Designing a nanobody against a Fusobacterium YopX family protein

The target is a YopX family protein from Fusobacterium, with this sequence: MKYRVWDKVKRRFADNIVLDKDGDLIEFYQGTSDWTYLTPGECVDRYLISMCSLCKDEREQYIYEGDLVRIDSERPLYTVTYEEGKFLLQNDENAVLHDLFEFYPFQLKKVGNIYQN

The binder starts as this nanobody: QVQLQESGGGLVQAGGSLRLSCAASERTSSIAKMGWFRQAPGREREFLAQISFSKDKIYYAESVKDRTTISRDNAKNTVYLEMNNLNADDTGIYFCAAHAYYPPFPVFLYNYWGQGTQVTVSS

Backbone model:
């Protein structure tokens, strides 16, 4: 399982937060082997989990839940969503929904994500 | 898949107590932890309590820890929330949540949620 952790407070992807098998978050201290479990309140109010699809775009970049992509260099912008174990491409303006796995990497261009807007 | 069913909501007098139940459709070996949340109209969902089966540990939100108890009945796959000394700010929909060892894996620490039960505190 591959994922990113978005820190809503620092407004960046965390590099010291790990999700365990029980859905709990572990914080590691930089430069040490020290760690602690975060409390549930800390997790639900601060961190978001962004799942990796293991698909890549035209530049060989992994595509994650919350990424913004274009298909075949066309204008419509799609948000990558993760629903019931499936990765979908969603554009609310044209009410279009695609299965991400329908596309080859050369058709997809990652242009941003919803977290850093 | 895990189904969660809350019960025990309703109208409660100020100063009284609530006792909520959450029945899980799966055995405890499939469930790592269960928790309780609440949501008042127009407000964000608030964490109340969690019981971890895998880590044998209980957590409470600081704001309610002095009047709240989470507990479990192993024989019935049921978790309980007890909260005393209720006031109007405790009015809302109370949700049970679980992390089970089944997809989908969680975005917010819990991958299964109940429908919620309304608790209304009157003066």
């Amino acid at each position: 399982m591959k994922y990113r952790v978005w820190d809503k407070v620092k407004r960046r992807f965390a590099d010291n937060i790990v999700l365990d098998k029980d859905g709990d978050l572990i914080e590691f201290y930089q430069g040490t082997s020290d760690w602690t479990y975060l409390t549930p309140g800390e997790c639900v109010d601060r961190y978001l989990i962004s799942m990796c699809s293991l698909c890549k775009d035209e530049r060989e970049q992994y595509i994650y839940e919350g990424d913004l992509v274009r298909i075949d260099s066309e204008r419509p912008l799609y948000t990558v969503t993760y629903e019931e174990g499936k990765f979908l491409l969603q554009n609310d303006e044209n009410a279009v929904l695609h299965d991400l796995f329908e596309f080859y990497p050369f058709q997809l261009k990652k242009v941003g994500n919803i977290y850093q807007n | 898949q895990v189904q969660l069913q809350e019960s025990g909501g309703g109208l409660v007098q100020a100063g009284g107590s609530l006792r909520l139940s959450c029945a899980a459709s799966e055995r405890t070996s499939s469930i790592a932890k269960m928790g309780w949340f609440r949501q008042a109209p127009g407000r964000e969902r608030e964490f109340l309590a969690q019981i971890s089966f895998s880590k044998d540990k209980i957590y409470y939100a600081e704001s309610v820890k002095d009047r709240t108890t989470i507990s479990r009945d192993n024989a019935k796959n049921t978790v309980y929330l007890e909260m005393n000394n209720l006031n109007a700010d405790d009015t809302g929909i109370y949700f049970c949540a679980a992390h089970a060892y089944y997809p989908p894996f969680p975005v917010f620490l819990y991958n299964y949620w109940g429908q919620g039960t309304q608790v209304t505190v009157s003066s």

Every structure and every shift in binding described here comes from computation, not from measurement.

Q: Numbering each chain sequentially, with no antibody scheme, what happens if we swap the binder's lysine 55 to histidine, in CDR2?

A: The variant is predicted to bind far more weakly. Lys55 forms salt bridges with the target's Asp20, Asp22 and Asp24 and rests against its Tyr37, whereas with histidine no reliable binding arrangement emerges. A shorter, mostly neutral side chain probably cannot satisfy this acidic cluster. The starting design remains the current lead.

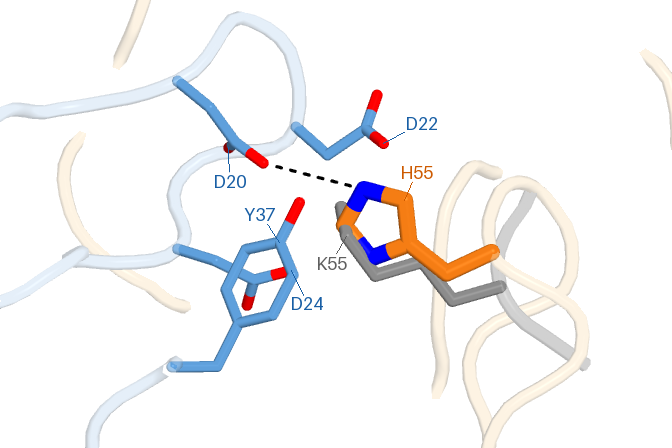
Lysine 55 to histidine, with the old side chain in gray, the new one in orange, and target Asp20, Asp22, Asp24 and Tyr37 in blue. These views use one predicted model apiece and draw its polar contacts as dashes; some don't hold up in repeat predictions, and the text doesn't count them.

Q: What about phenylalanine 108 to histidine, in the binder's CDR3?

A: The modelled interface improves, and this variant becomes the current lead. Phe108 only grazes target Val44 and Tyr47, while His108 hydrogen bonds to target Glu65, suggesting that a polar ring is more useful here. Elsewhere, binder Phe47 gains contact with target Val44, and binder Val107 with target Met51. Binder Lys33 loses its packing against target Asp24 but keeps their salt bridge.

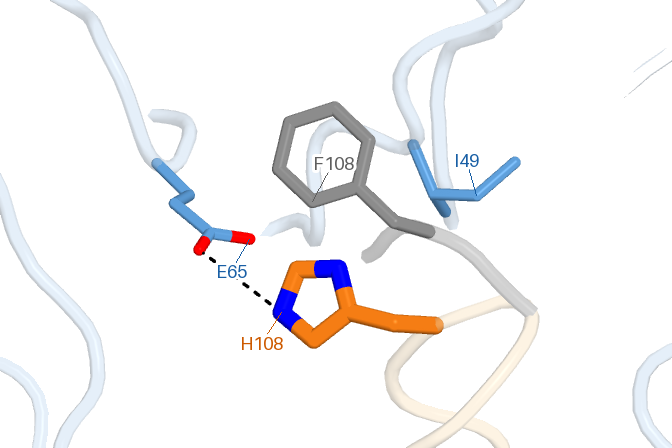
Phenylalanine 108 to histidine, with the old binder laid onto the new pose beside target Ile49 and Glu65.

Q: How does the binder respond to phenylalanine 105 to tyrosine, in the same loop?

A: Predicted affinity is essentially unchanged, and the swap is not kept. Either ring merely brushes target Met1, so the added hydroxyl appears to find no useful partner.

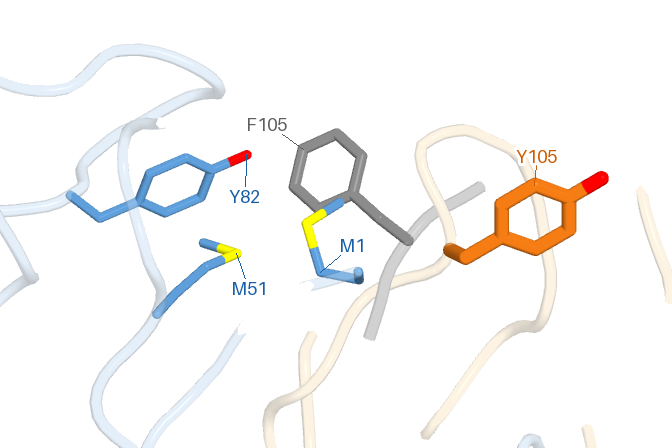
Phenylalanine 105 to tyrosine, with target Met1, Met51 and Tyr82.

Q: Suppose we change serine 54 to tyrosine in the binder's CDR2. What follows?

A: Predicted affinity is much lower, so serine stays. Ser54 hydrogen bonds to target Asp22, and the tyrosine variant cannot be placed on the target with confidence. Tyrosine also has a hydroxyl, but carries it on a bulky ring that may overshoot the aspartate or crowd the site.

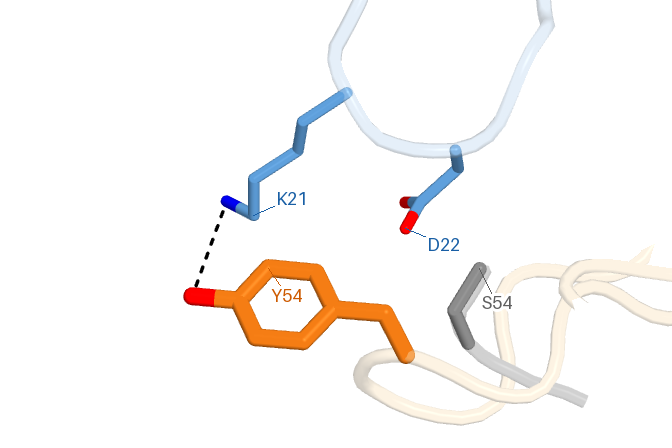
Serine 54 to tyrosine, beside target Lys21 and Asp22.

Q: With His108 now in the binder, what does lysine 55 to histidine do?

A: This is expected to be a far weaker binder than the current lead, and it is dropped. Lys55 still pairs with target Asp20, Asp22 and Asp24 in the lead, and replacing it again leaves the complex uncertain. The gain in CDR3 apparently cannot compensate.

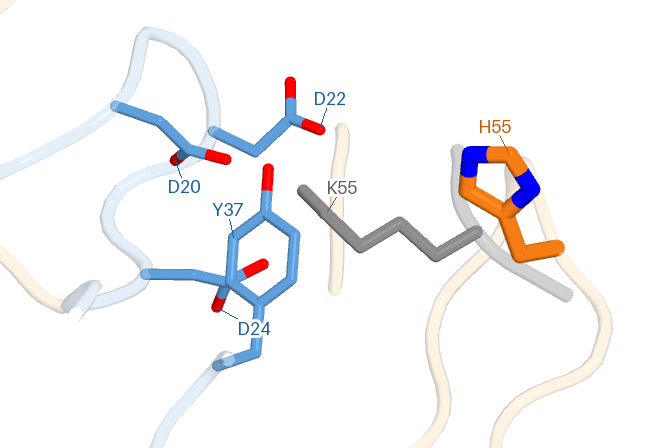
Lysine 55 to histidine, laid onto the earlier design's pose, with target Asp20, Asp22, Asp24 and Tyr37.

Q: What if the binder takes lysine 33 to arginine in CDR1, together with tyrosine 101 to aspartate and tyrosine 110 to asparagine in CDR3?

A: The modelled interface deteriorates sharply, and none of the swaps is kept. In the lead, Lys33 forms a salt bridge with target Asp24 and hydrogen bonds to the backbone of target Gly23. Tyr101 hydrogen bonds to target Asp22, and Tyr110 skims target Pro40 and Val44. The variant has no dependable binding mode. Asp101 might be repelled by the target's aspartates, but no single swap can be blamed.

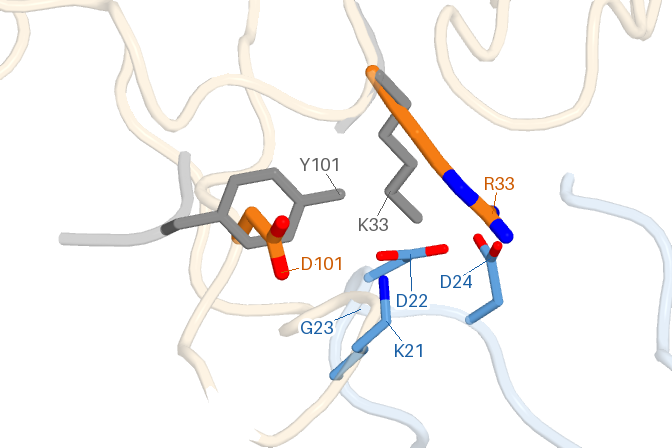
Lysine 33 to arginine and tyrosine 101 to aspartate, laid onto the earlier design's pose, with target Lys21, Asp22, Gly23 and Asp24.

Q: What would you expect from proline 103 to aspartate, in the binder's CDR3?

A: The variant is predicted to bind more weakly and is set aside. Neither residue touches the target consistently, so direct contacts do not explain the result. Binder Phe47 does lose contact with target Val44, and proline's rigidity may help hold the loop in shape.

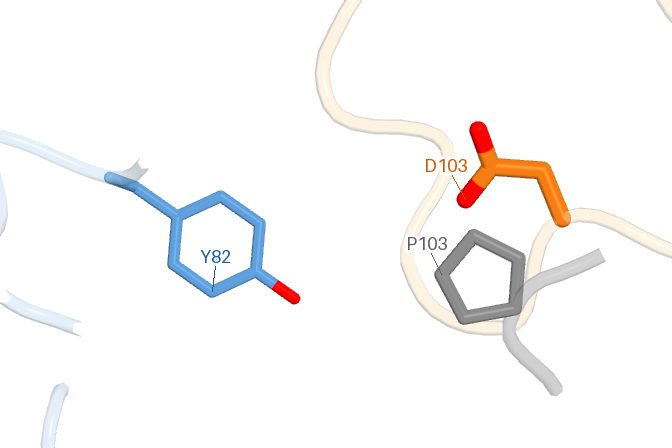
Proline 103 to aspartate, shown with target Tyr82.

Q: And tyrosine 59 to histidine, in the binder's CDR2?

A: Predicted affinity holds about level, and the lead keeps tyrosine. Both rings lie against target Thr39 and Pro40, which suggests that either flat side chain can cover this spot. Binder His99 gains a hydrogen bond to the backbone of target Gly23, without a clear overall benefit.

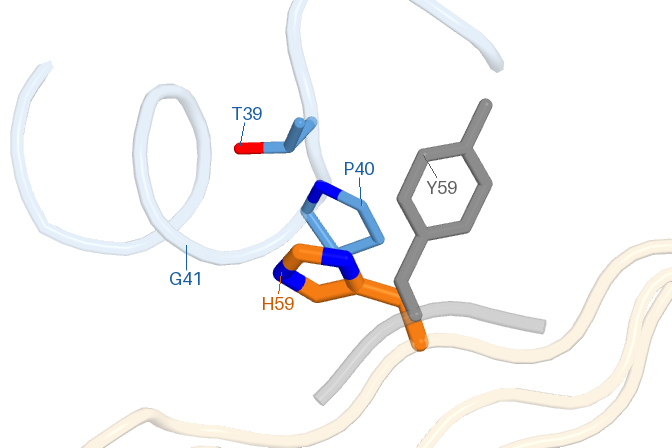
Tyrosine 59 to histidine, with target Thr39, Pro40 and Gly41.

Q: How does the binder fare with lysine 33 to glutamate?

A: It is expected to bind much more weakly, so lysine is retained. Lys33 engages target Asp24 and the Gly23 backbone, and with glutamate no convincing complex is found. Reversing the charge probably turns attraction to that aspartate into repulsion.

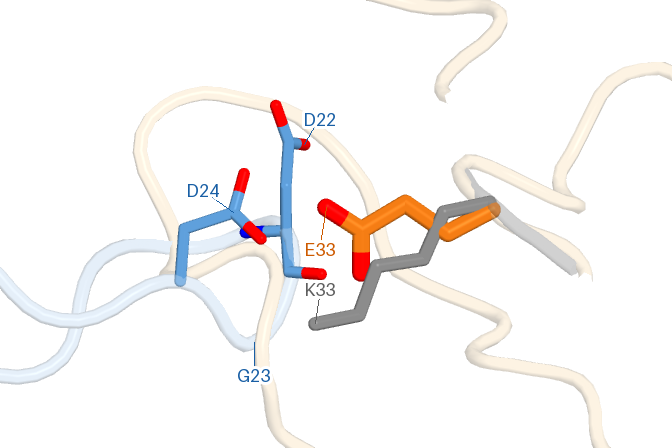
Lysine 33 to glutamate, laid onto the earlier design's pose, with target Asp22, Gly23 and Asp24.

Q: What comes of changing the binder's serine 54 to glycine?

A: Predicted affinity is lower, and the lead stands. Glycine gives up the hydrogen bond to target Asp22 and makes no lasting contact of its own, while binder Leu109 loses touch with target Val44. Taken with the tyrosine variant, this suggests that position 54 needs both small size and a hydrogen-bonding group.

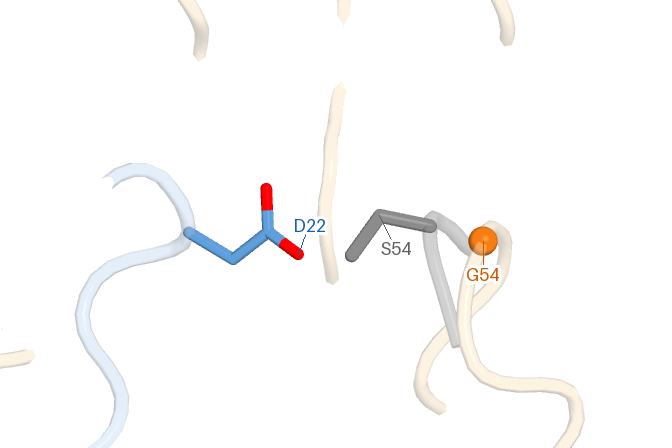
Serine 54 to glycine, beside target Asp22.

Q: Now combine lysine 55 to arginine, tyrosine 101 to phenylalanine and phenylalanine 105 to aspartate in the binder. What is the result?

A: The combination is predicted to bind far more weakly and is discarded. Its position on the target is unresolved. Arginine keeps the charge but may fit the target's aspartate cluster poorly, Phe101 lacks the hydroxyl for bonding to target Asp22, and Asp105 puts a charge where a ring brushed target Met1. Any of these could contribute.

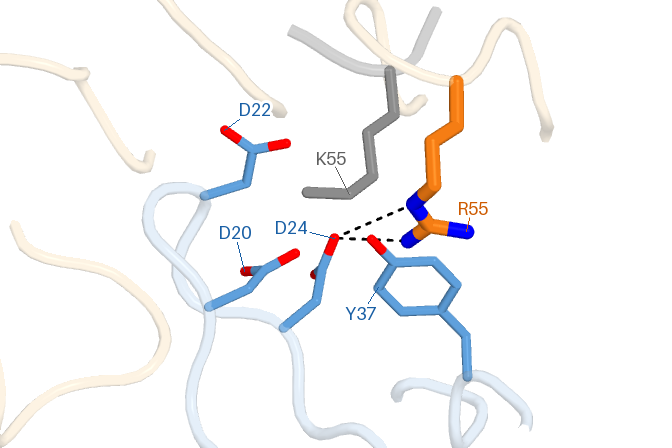
Lysine 55 to arginine, with target Asp20, Asp22, Asp24 and Tyr37.

Q: Where does tyrosine 59 to isoleucine leave the binder?

A: The modelled interface deteriorates, so Tyr59 stays. Isoleucine still meets target Pro40 but no longer Thr39. Binder Phe47 also loses target Val44, and binder His108 loses its hydrogen bond to target Glu65. Since histidine is tolerated here, a flat ring seems to suit this surface better than a branched chain.

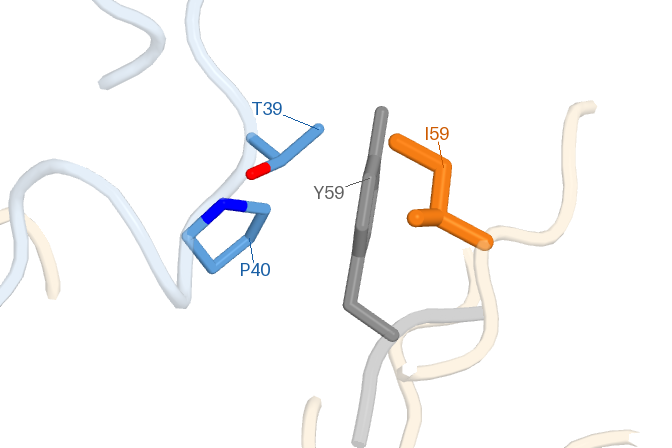
Tyrosine 59 to isoleucine, with target Thr39 and Pro40.

Q: What do lysine 33 to tyrosine, tyrosine 101 to methionine and tyrosine 110 to proline do to the binder together?

A: Predicted affinity falls steeply, and the lead is unchanged. No trustworthy bound structure emerges. The swaps remove the charge that pairs with target Asp24 and the hydroxyl that reaches target Asp22, and proline may distort CDR3, but these effects cannot be separated.

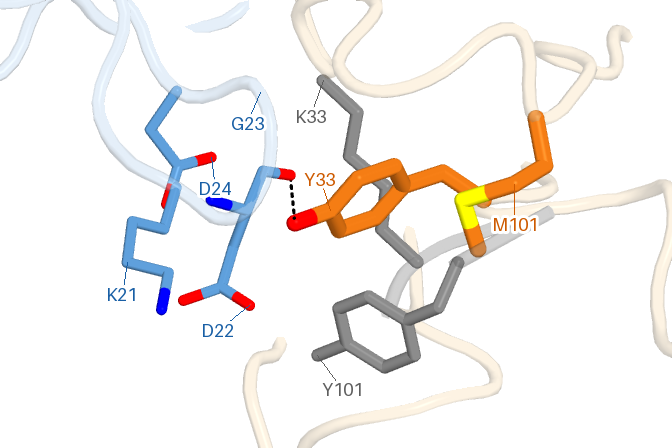
Lysine 33 to tyrosine and tyrosine 101 to methionine, with target Lys21, Asp22, Gly23 and Asp24.

Q: How about histidine 99 to tyrosine, valine 107 to serine and leucine 109 to phenylalanine, all in the binder's CDR3?

A: This variant is predicted to bind more tightly and becomes the current lead. Where Val107 leaned on target Met51, Ser107 hydrogen bonds to target Glu65 and, through both its backbone and its side chain, to the backbone of target Ile49. Phe109 keeps leucine's contacts with target Cys43 and Val44 and trades Leu25 for Pro40. Tyr99 stays against target Asp22 and Gly23 but lacks histidine's hydrogen bond to the target's Lys21 backbone.

The effects spread further. Binder Arg45 gains a salt bridge with target Asp45, binder Pro103 meets target Glu84, and binder His108 exchanges its bond to target Glu65 for packing against Leu48. Binder Lys33 and Phe47 lose their packing against target Gly23 and Val44, respectively. Backbone pairing and a broader hydrophobic side chain plausibly outweigh the losses, though the credit belongs to the swaps as a set.

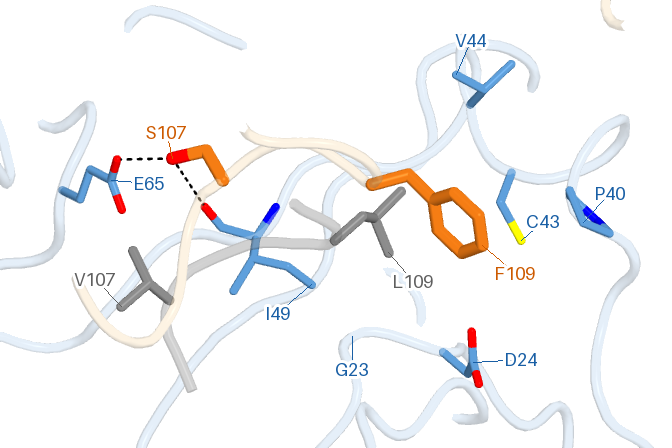
Leucine 109 to phenylalanine and valine 107 to serine, with target Gly23, Asp24, Pro40, Cys43, Val44, Ile49 and Glu65.

Q: On this lead, what is the effect of serine 54 to glycine, tyrosine 59 to glycine and tyrosine 101 to phenylalanine?

A: A much weaker binder is expected, and the swaps are not carried forward. How the variant would sit on the target is unclear. It lacks the hydroxyls that bond to target Asp22 and the ring that covers target Thr39 and Pro40. Gly54 was unfavorable alone in the previous lead, but each swap's share here is unknown.

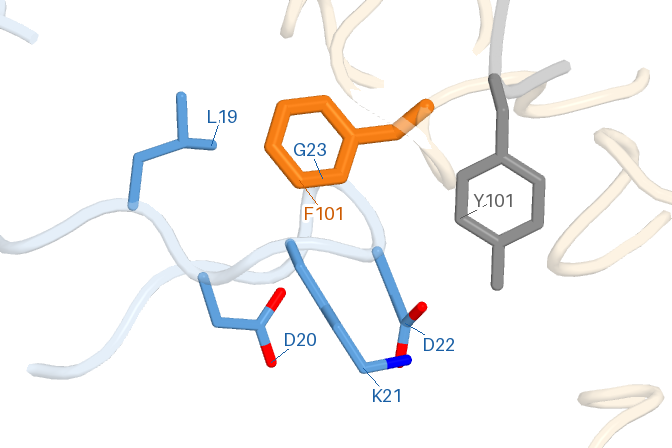
Tyrosine 101 to phenylalanine, laid onto the earlier design's pose, with target Leu19, Asp20, Lys21, Asp22 and Gly23.

Q: What happens with the binder's lysine 33 to phenylalanine?

A: Predicted affinity is far lower, so Lys33 remains. Phenylalanine's side chain can supply neither the salt bridge to target Asp24 nor the hydrogen bond to target Gly23, and no well-defined complex results. Because a neutral ring fares poorly, as glutamate does, losing lysine's interactions may be costly even without charge repulsion.

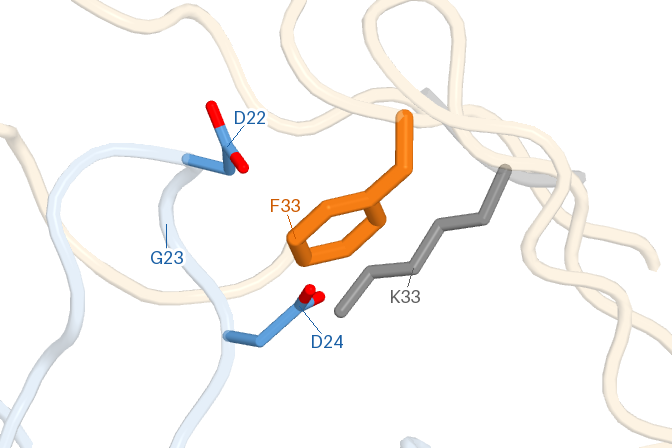
Lysine 33 to phenylalanine, with target Asp22, Gly23 and Asp24.

Q: Consider glutamine 50 to valine, in the binder's CDR2. Which way does it go?

A: The modelled interface deteriorates greatly, and glutamine is kept. Both residues touch target Pro40, so the local contact does not explain the drop. Binder Arg45 loses its salt bridge with target Asp45, and binder Tyr59 and Phe105 lose target Thr39 and Met51, respectively. Meanwhile binder Ser107 gains target Tyr82, and binder Phe109 gains target Leu25 and Tyr47. The nanobody may be settling into a less favorable position.

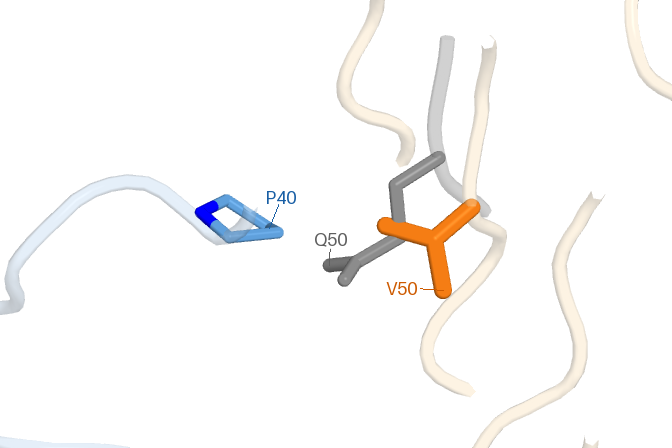
Glutamine 50 to valine, beside target Pro40.

Q: What if the binder's CDR3 takes tyrosine 99 to lysine, serine 107 to asparagine and phenylalanine 109 to leucine?

A: The variant is predicted to bind much more weakly and is not adopted. Lys99 still lies against target Asp22 and Gly23, but Asn107 rests on target Tyr82 without serine's hydrogen bonds to target Ile49 and Glu65. Leu109 trades target Pro40 back for Leu25. Binder Pro103, His108 and Tyr110 also lose target Glu84, Leu48 and Val44, respectively. The missing hydrogen bonds are a plausible cause, although no variant isolates them.

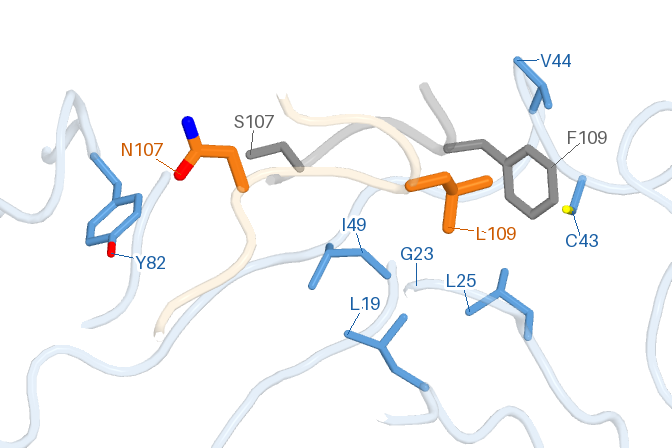
Phenylalanine 109 to leucine and serine 107 to asparagine, with target Leu19, Gly23, Leu25, Cys43, Val44, Ile49 and Tyr82.

The best design overall carries histidine 99 to tyrosine, valine 107 to serine, phenylalanine 108 to histidine and leucine 109 to phenylalanine. It is predicted to bind far more tightly than the starting nanobody, and its interface is modelled with confidence.

Its sequence is: QVQLQESGGGLVQAGGSLRLSCAASERTSSIAKMGWFRQAPGREREFLAQISFSKDKIYYAESVKDRTTISRDNAKNTVYLEMNNLNADDTGIYFCAAYAYYPPFPSHFYNYWGQGTQVTVSS

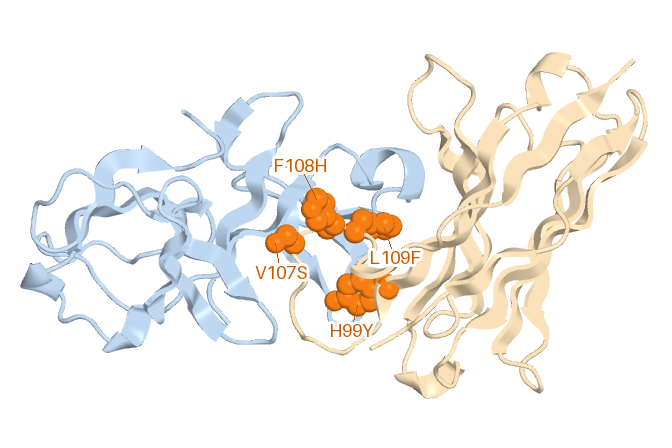
The whole final complex, with the target in pale blue, the binder in pale orange, and side chains that differ from the start as orange spheres.

What, then, does this target want from a binder? At its acidic patch of Asp20, Asp22 and Asp24, the predictions favor lysines at binder positions 33 and 55 and a small hydrogen-bonding serine at 54. Binder Tyr101 also bonds to this patch, though it is only ever swapped alongside other residues. Around target Thr39 and Pro40, they favor glutamine at binder position 50 and a flat ring, tyrosine or histidine, at 59.

The predicted gains come from CDR3. Histidine is favored over phenylalanine at 108, and Tyr99, Ser107 and Phe109 are favored as a group. That group puts a ring against target Asp22 and Gly23, a small polar residue at the target's Ile49 backbone and Glu65, and a hydrophobic ring on the target helix bearing Pro40, Cys43 and Val44.

The predictions argue against removing or reversing the binder's positive charges at the acidic patch, putting a bulky ring or glycine at 54, using branched hydrophobic residues at 50 or 59, and replacing Pro103 with aspartate.